The site on this target, a PocR domain-containing protein from Desulfobacterales, poses a mixed chemical problem. Acidic side chains on a strand and nearby loops lie beside a helical patch of phenylalanine, leucine and lysine. A binder has to make up for the water it strips from charged groups while also fitting against nonpolar ones.

Target sequence: MQLTDILPLEKWVEFEKDINSNYGLNAGVFDKDGNKVTQYANWGNRLCPVVKGNEKGRSAICAVANQNMLGQAKQTKQSVSEECDAGLVKFVSPIFVGDEFLGIASGCGRLLDTGEVDSFLINKLAGIDQEEVESLSSDINKITKGEVESVITYVEERINEIVSDFKK

Starting minibinder, 75 residues: GLSREERAARERAERDASVERRQSIADRLTALIEDRFGPDSIYSRPRMGKLMIKVIDVENAREIVRIANAFLAQQ

Computed backbone of the complex, before any changes:
Amino acid sequence: MQLTDILPLEKWVEFEKDINSNYGLNAGVFDKDGNKVTQYANWGNRLCPVVKGNEKGRSAICAVANQNMLGQAKQTKQSVSEECDAGLVKFVSPIFVGDEFLGIASGCGRLLDTGEVDSFLINKLAGIDQEEVESLSSDINKITKGEVESVITYVEERINEIVSDFKK
Amino acid sequence: GLSREERAARERAERDASVERRQSIADRLTALIEDRFGPDSIYSRPRMGKLMIKVIDVENAREIVRIANAFLAQQ
């Protein structure tokens, strides 16, 4: 069973747009193999498009975080939130129909009140200049742990509605 | 029972102590690895409820991981 079996592709795009517009996050829906289901690009900051546009940054930072957290969410059947190697908050919520794992919904790209962008690590992993990273990071929106929990609750409720409507 | 303000203050103090403990571990691990393998051989810092550790010196990664795991087991 695929994600496009339970909701049309255009509705997955709307779901990503809702996450981005309501919470200012880079939003994505990914299948069980970690492939983004939609072609819709959205950004909550100026840093992430540069990191993801860099081949090394995409593979060493963004893909690593996504694959690790997808695996955790699949195994536990629970949402996961962590900081990626760039230092930004990421959450992943699993999508199941019964016991069948179909993929994840994800949001990232804001900074915890206690967090900071890891310009040193971004340089070591992606080769992007630290001063450039710091400049691109100057206006990244903050998010509290309580707000992260609120985003996850919102996303879980939307997923539950999608799955419930499909099972009707 | 604790007031709302007292509960909030206690939760902040517990979170701060946890971050400080993980920062101390990160600093001591980094010093241990860099003393042996050179500067910038490892990167570590507290993350959301965890300790992040990234091996930078990939040529020595297996040995760095072995030493790091032994160190962490004593914490």

Every structure and binding outcome here is a computed prediction, with no affinity measurement behind it. Each mutant is made from the best design so far, called the parent, and compared with it. Swaps are always in the binder.

## Mutant 1

Problem: What follows from R15→V in the first helix, Y43→G and R47→E in the first strand, and I56→M in a loop?

Solution: Computed binding goes down, and no reliable complex emerges. In the parent, Y43 and R47 both engage target D118, and Y43 also covers target F120 and L121. Glycine removes that ring and glutamate brings negative charge to an acidic surface, so either could be responsible.

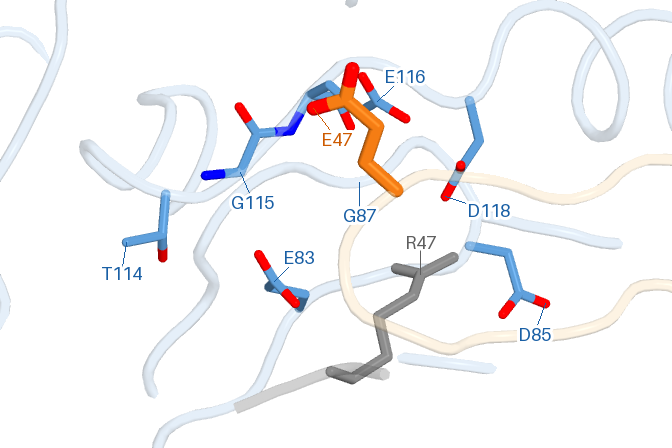
R47→E overlaid on the parent's pose near target E83, D85 and D118, with the old side chain gray, the new one orange and target residues blue. These views use one predicted model apiece and draw its polar contacts as dashes; the description keeps to bonds found in a majority of the models.

## Mutant 2

Problem: How does the design fare with R45→Q and K54→Y, one on each strand, plus I56→L?

Solution: It loses computed binding and cannot be placed with confidence. The parent's R45 forms a salt bridge with target D118, and its K54 with target D85. Neutral replacements give up both, which may matter more than reshaping I56 against target K124.

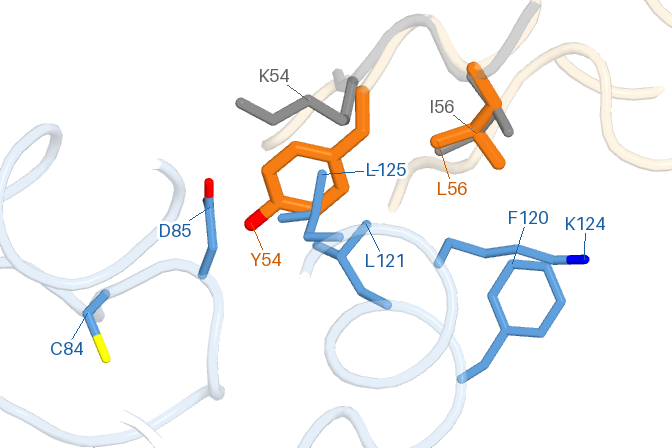
K54→Y and I56→L on the parent's pose, beside target D85, L121 and K124.

## Mutant 3

Problem: R47→S, M48→N and K50→N put small polar groups around the loop joining the strands. What happens?

Solution: Predicted binding falls, leaving the pose uncertain. The parent grips target residues 81–85 here: R47 hydrogen-bonds to their backbone, M48 lies along S81 to E83, and K50 pairs with E82. The replacements probably lack the reach, charge and nonpolar surface to do the same.

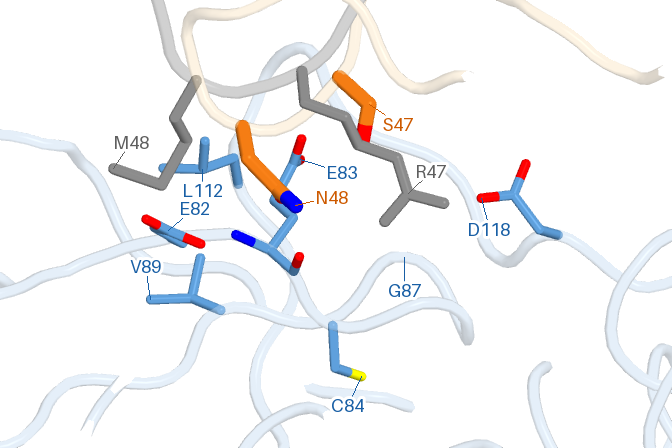
M48→N and R47→S on the parent's pose, near target E82, E83, C84 and L112.

## Mutant 4

Problem: Does R66→A, in the second helix, make a difference?

Solution: Computed binding stays about level, and the swap is not kept. Neither arginine nor alanine makes a lasting contact with the target, so this charge appears dispensable.

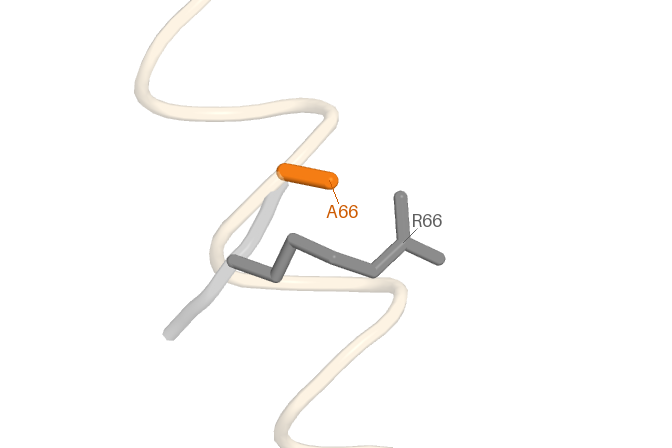
R66→A, with no target residue near enough to draw.

## Mutant 5

Problem: What comes of E11→D and R15→H in the first helix, with D40→E and I56→F in loops?

Solution: Computed binding goes up, and this mutant becomes the parent. H15 hydrogen-bonds to and rests against target T114, where arginine had no steady partner. E40 keeps the salt bridge to target K124 but loses aspartate's packing on F120 and K124. F56 leans on that same lysine, as isoleucine did, while D11 stays free. Binder R45 also gains a salt bridge to target E116. The new histidine contact is a plausible contributor, but no swap is isolated.

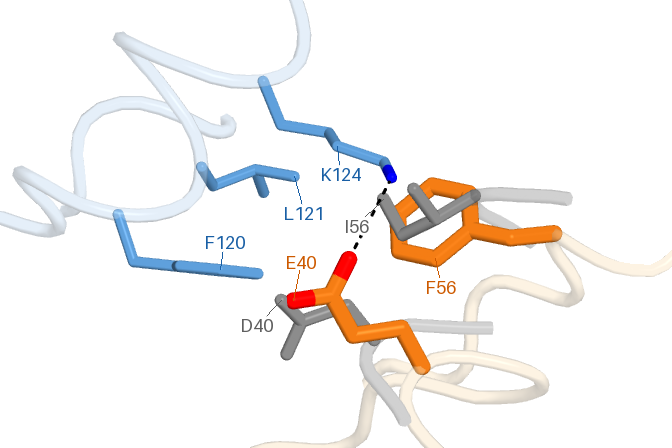
D40→E and I56→F beside target F120, L121 and K124.

## Mutant 6

Problem: How does this parent respond to H15→S, M48→L and F56→Y?

Solution: Predicted binding drops sharply, with no dependable pose. Serine may not reach target T114 as H15 does. Branched leucine may fit poorly where flexible M48 lies against target E83 and L112, and tyrosine adds a hydroxyl to the ring beside target K124. Their effects cannot be separated.

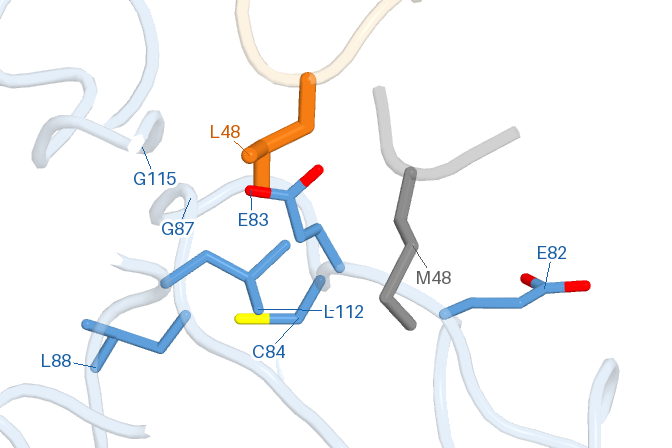
M48→L on the parent's pose, among target E82, E83 and L112.

## Mutant 7

Problem: What is the effect of H15→R and M48→K, together with I67→V in the second helix?

Solution: Computed binding goes down. R15 still touches target T114 but trades the hydrogen bond for a salt bridge to target D113. K48 retains methionine's contacts with target E83 and L112 and loses those with S81 and E82. Position 67 stays out of the interface. The lost packing may be the cost, and lysine finds no salt bridge despite the nearby acids.

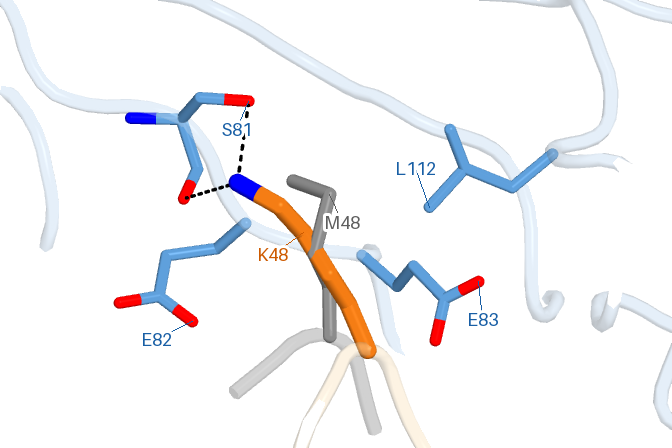
M48→K against target S81, E82, E83 and L112.

## Mutant 8

Problem: E40→G, S41→T, M48→K and F56→I all lie in loops. What do they do together?

Solution: They send computed binding far down, and the binder has no clear placement. Glycine cannot keep E40's salt bridge to target K124, and isoleucine removes the ring next to that lysine. S41 has no steady contact to lose. K48 still allowed a pose in mutant 7, so the other swaps probably add to the damage.

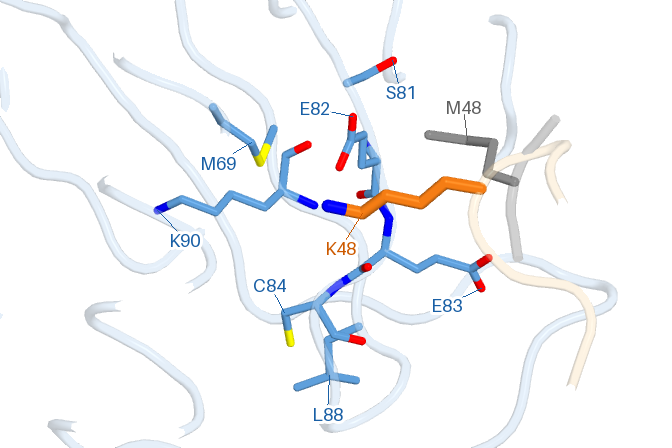
M48→K on the parent's pose, near target S81, E82 and E83.

## Mutant 9

Problem: What does K54→H do by itself on the second strand?

Solution: Predicted binding rises, and H54 is carried forward. Lysine formed a salt bridge with target D85 and touched L121. Histidine hydrogen-bonds to D85 and packs against target D85, L121 and L125, while binder M52 also settles on L121. A compact polar ring seems to suit this boundary, serving the acid and the leucines at once.

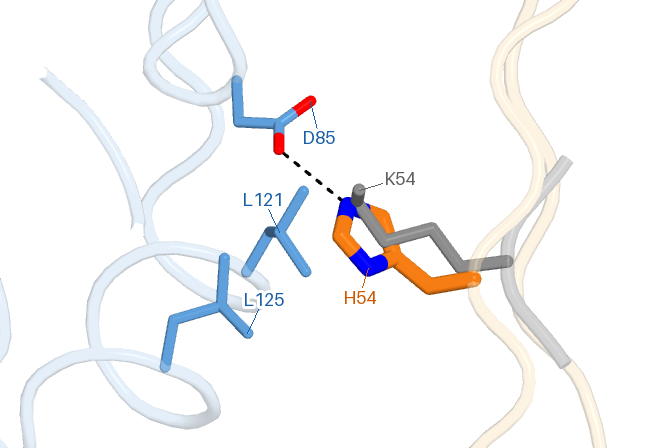
K54→H with target D85, L121 and L125.

## Mutant 10

Problem: Does R12→Q, in the first helix, change anything?

Solution: Computed binding holds roughly steady, so the parent stays. Neither side chain engages the target consistently. Binder H15 picks up contact with target K145, and binder V19 with target T114, but these additions bring no evident gain.

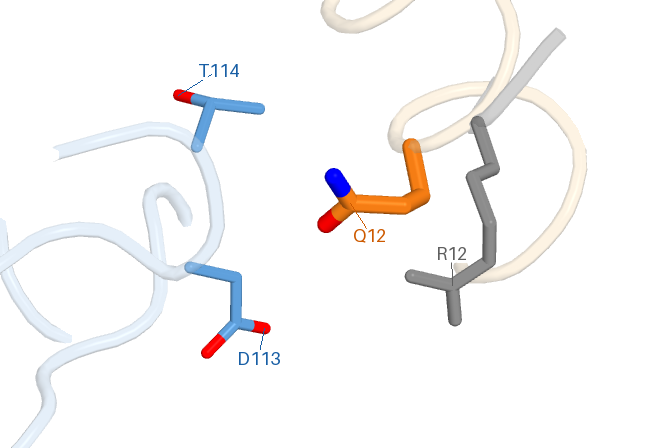
R12→Q near target D113 and T114.

## Mutant 11

Problem: Where do Y43→L, M48→L, H54→L and F56→H take the design?

Solution: Computed binding goes steeply down, without a trustworthy pose. Leucine cannot supply the hydrogen bond from Y43 to target D118 or from H54 to target D85. The swaps also reshape position 48 and put a more polar ring where F56 meets target L121 and K124. Nonpolar bulk alone seems a poor substitute at this mixed surface.

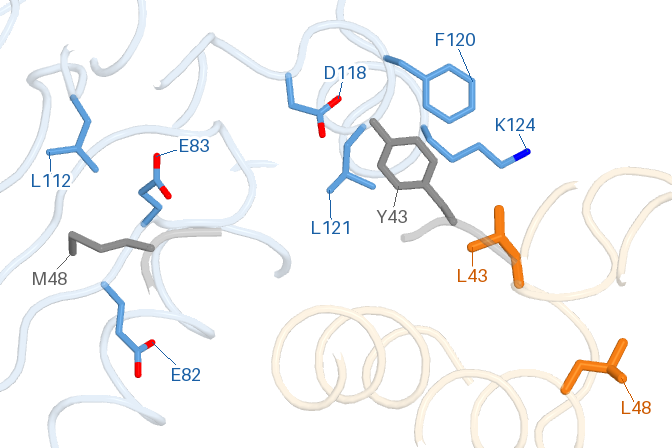
M48→L and Y43→L on the parent's pose, with target E83, L112, D118 and F120.

## Mutant 12

Problem: What results from Y43→R, R47→S, M48→N and H54→G, across the strands and their connecting loop?

Solution: The result is a large fall in predicted binding and an unresolved complex. The rings of Y43 and H54, both lying on target L121, disappear. So do R47's salt bridge to target D118 and the methionine against target L112. A new arginine at 43 apparently cannot compensate.

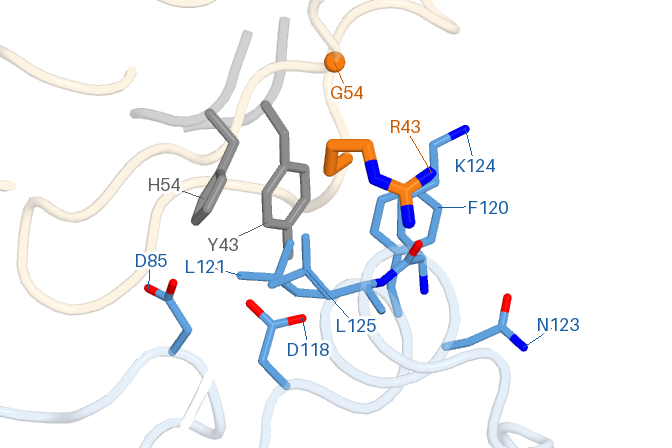
Y43→R and H54→G on the parent's pose, near target D85, D118, F120 and L121.

## Mutant 13

Problem: R7→E, S18→E and R22→L make the first helix more negative. Does it matter?

Solution: Computed binding is essentially unchanged, and the swaps are dropped. None of these positions holds a contact before or after. Binder R47 moves its salt bridge from target D118 to D85 and loses its hydrogen bond to the D85 backbone, while M48 leaves target S81. These shifts seem to balance out.

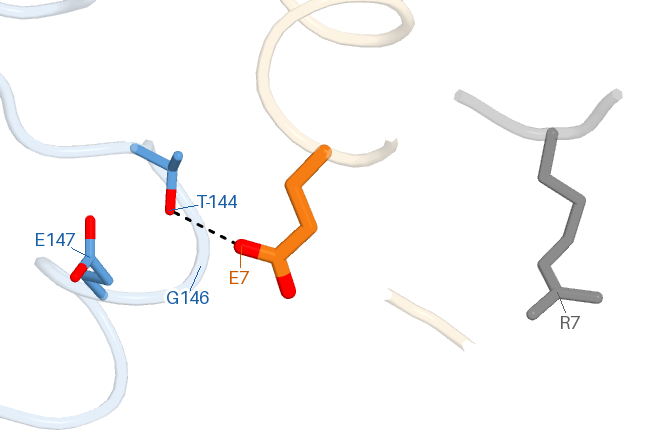
R7→E, with the parent laid onto the mutant's pose, near target T144, G146 and E147.

## Mutant 14

Problem: What happens when Y43→R is the only swap?

Solution: Predicted binding goes down sharply. Arginine forms a salt bridge with target D118, where tyrosine made a hydrogen bond, and still touches F120, but it misses L121. Binder H15 and H54 lose packing on target T114 and D85 respectively, though E40 gains some on target F120. The tyrosine ring's fit is probably worth more than the added charge pair.

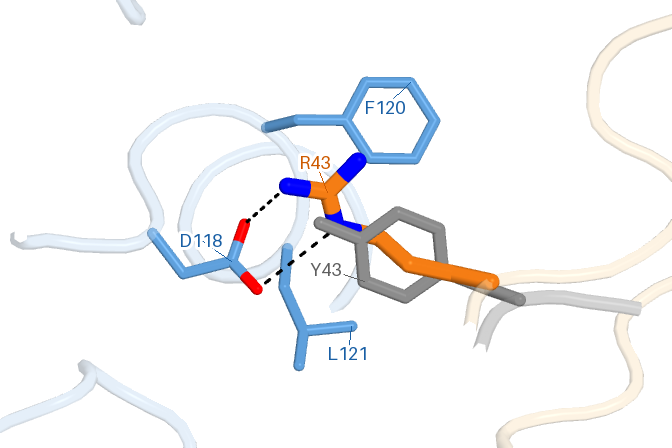
Y43→R beside target D118, F120 and L121.

## Mutant 15

Problem: How do R12→Q, H15→D and H54→K fare alongside F71→Y in the second helix?

Solution: Computed binding falls a long way, and no convincing pose remains. H54→K undoes the gain of mutant 9, but earlier parents docked with lysine there, so it is unlikely to explain everything. Aspartate replaces the histidine on target T114 and may be repelled by neighboring target acids. R12 and F71 have no steady contacts in the parent.

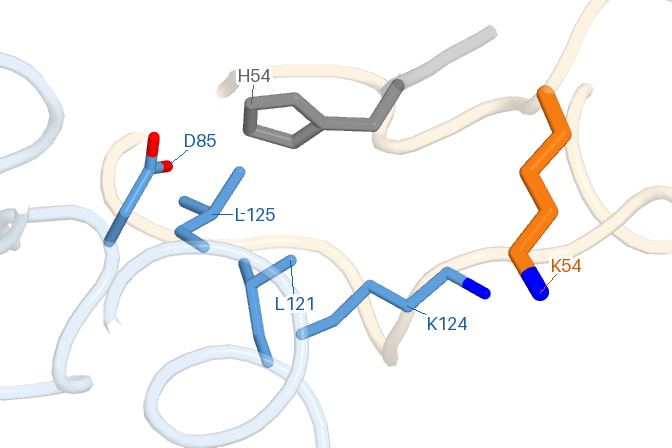
H54→K on the parent's pose, with target D85, L121 and L125.

## Mutant 16

Problem: What do R12→Q, Q23→K and S24→P, all in the first helix, bring?

Solution: Computed binding goes up, and all three pass into the new parent. Q12 only grazes target T114, and positions 23 and 24 remain without partners. Binder F56 gains contact with target F120. R47 exchanges its salt bridge to target D118 and its backbone bond to D85 for a D85 salt bridge, and R45 loses its pairing with target E116. These contacts do not clearly explain the gain. Since R12→Q alone was neutral, K23 or P24 probably contributes, perhaps through proline reshaping the helix.

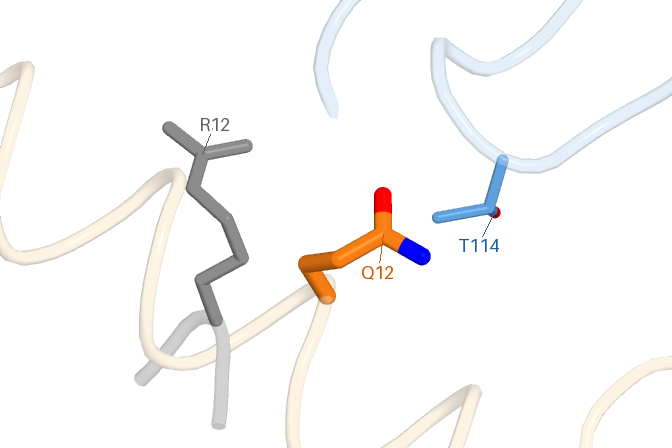
R12→Q next to target T114.

## Mutant 17

Problem: What is the outcome of the helix swaps V19→L, R22→L and R66→A?

Solution: Predicted binding hardly moves, and the parent is retained. None of the old or new side chains holds on to the target, in keeping with the tolerance of R66→A and R22→L in mutants 4 and 13.

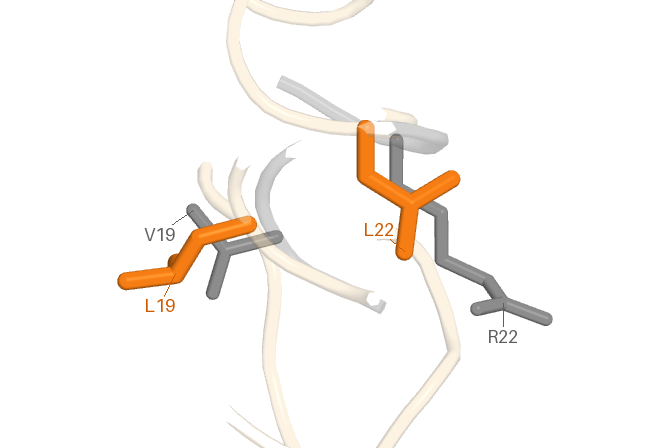
V19→L and R22→L, with no target residue close enough to show.

## Mutant 18

Problem: How does the parent take E40→Q in a loop with Y43→A and K50→L in the strands?

Solution: Computed binding goes far down, and the pose becomes unreliable. E40 and K50 lose the charges that pair with target K124 and E82, and alanine strips away the ring over target F120 and L121. Mutant 14 makes the tyrosine a likely cause, though the lost salt bridges may also count.

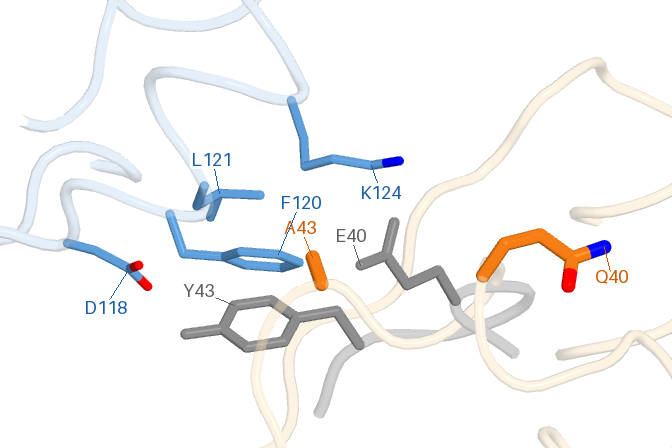
Y43→A and E40→Q on the parent's pose, near target D118, F120, L121 and K124.

## The resulting design

The best design is mutant 16, whose predicted binding is far above that of the start. It carries E11→D, R12→Q, R15→H, Q23→K, S24→P, D40→E, K54→H and I56→F, and its interface is modelled with confidence.

Final sequence: GLSREERAARDQAEHDASVERRKPIADRLTALIEDRFGPESIYSRPRMGKLMIHVFDVENAREIVRIANAFLAQQ

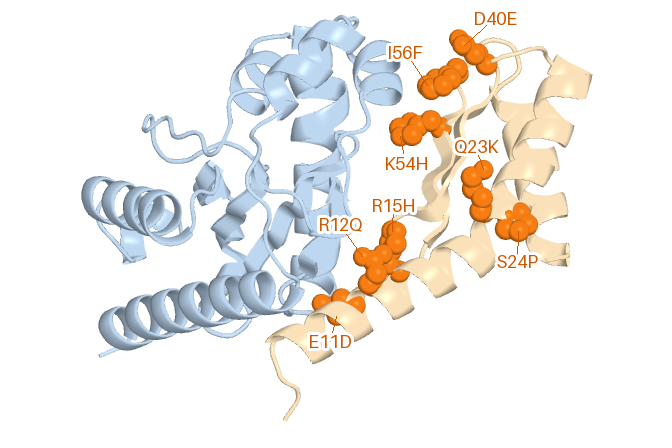
The final complex, with the target pale blue, the binder pale orange and side chains that differ from the start as orange spheres.

The predictions favor an interface carried by the binder's two strands and their loops. Against the target's nonpolar patch they favor rings: Y43 covers target F120 and L121 while hydrogen-bonding to D118, and H54 covers target L121 and L125 while hydrogen-bonding to D85. Single swaps support both choices. Binder M52 and F56 extend this packing.

Around that patch, the models favor complementary charges, with binder R45, R47 and K50 facing target D118, D85 and E82, and binder E40 facing target K124. They also favor flexible methionine at 48, against target E82, E83 and L112, and histidine at 15, against target T114. These preferences are less certain because they rest on grouped swaps.

The changes to avoid, by these predictions, are removing the rings at 43 and 54, neutralizing or reversing the charges at 45, 47 and 50, and giving up a well-packed side chain for a positive charge merely because a target acid is nearby.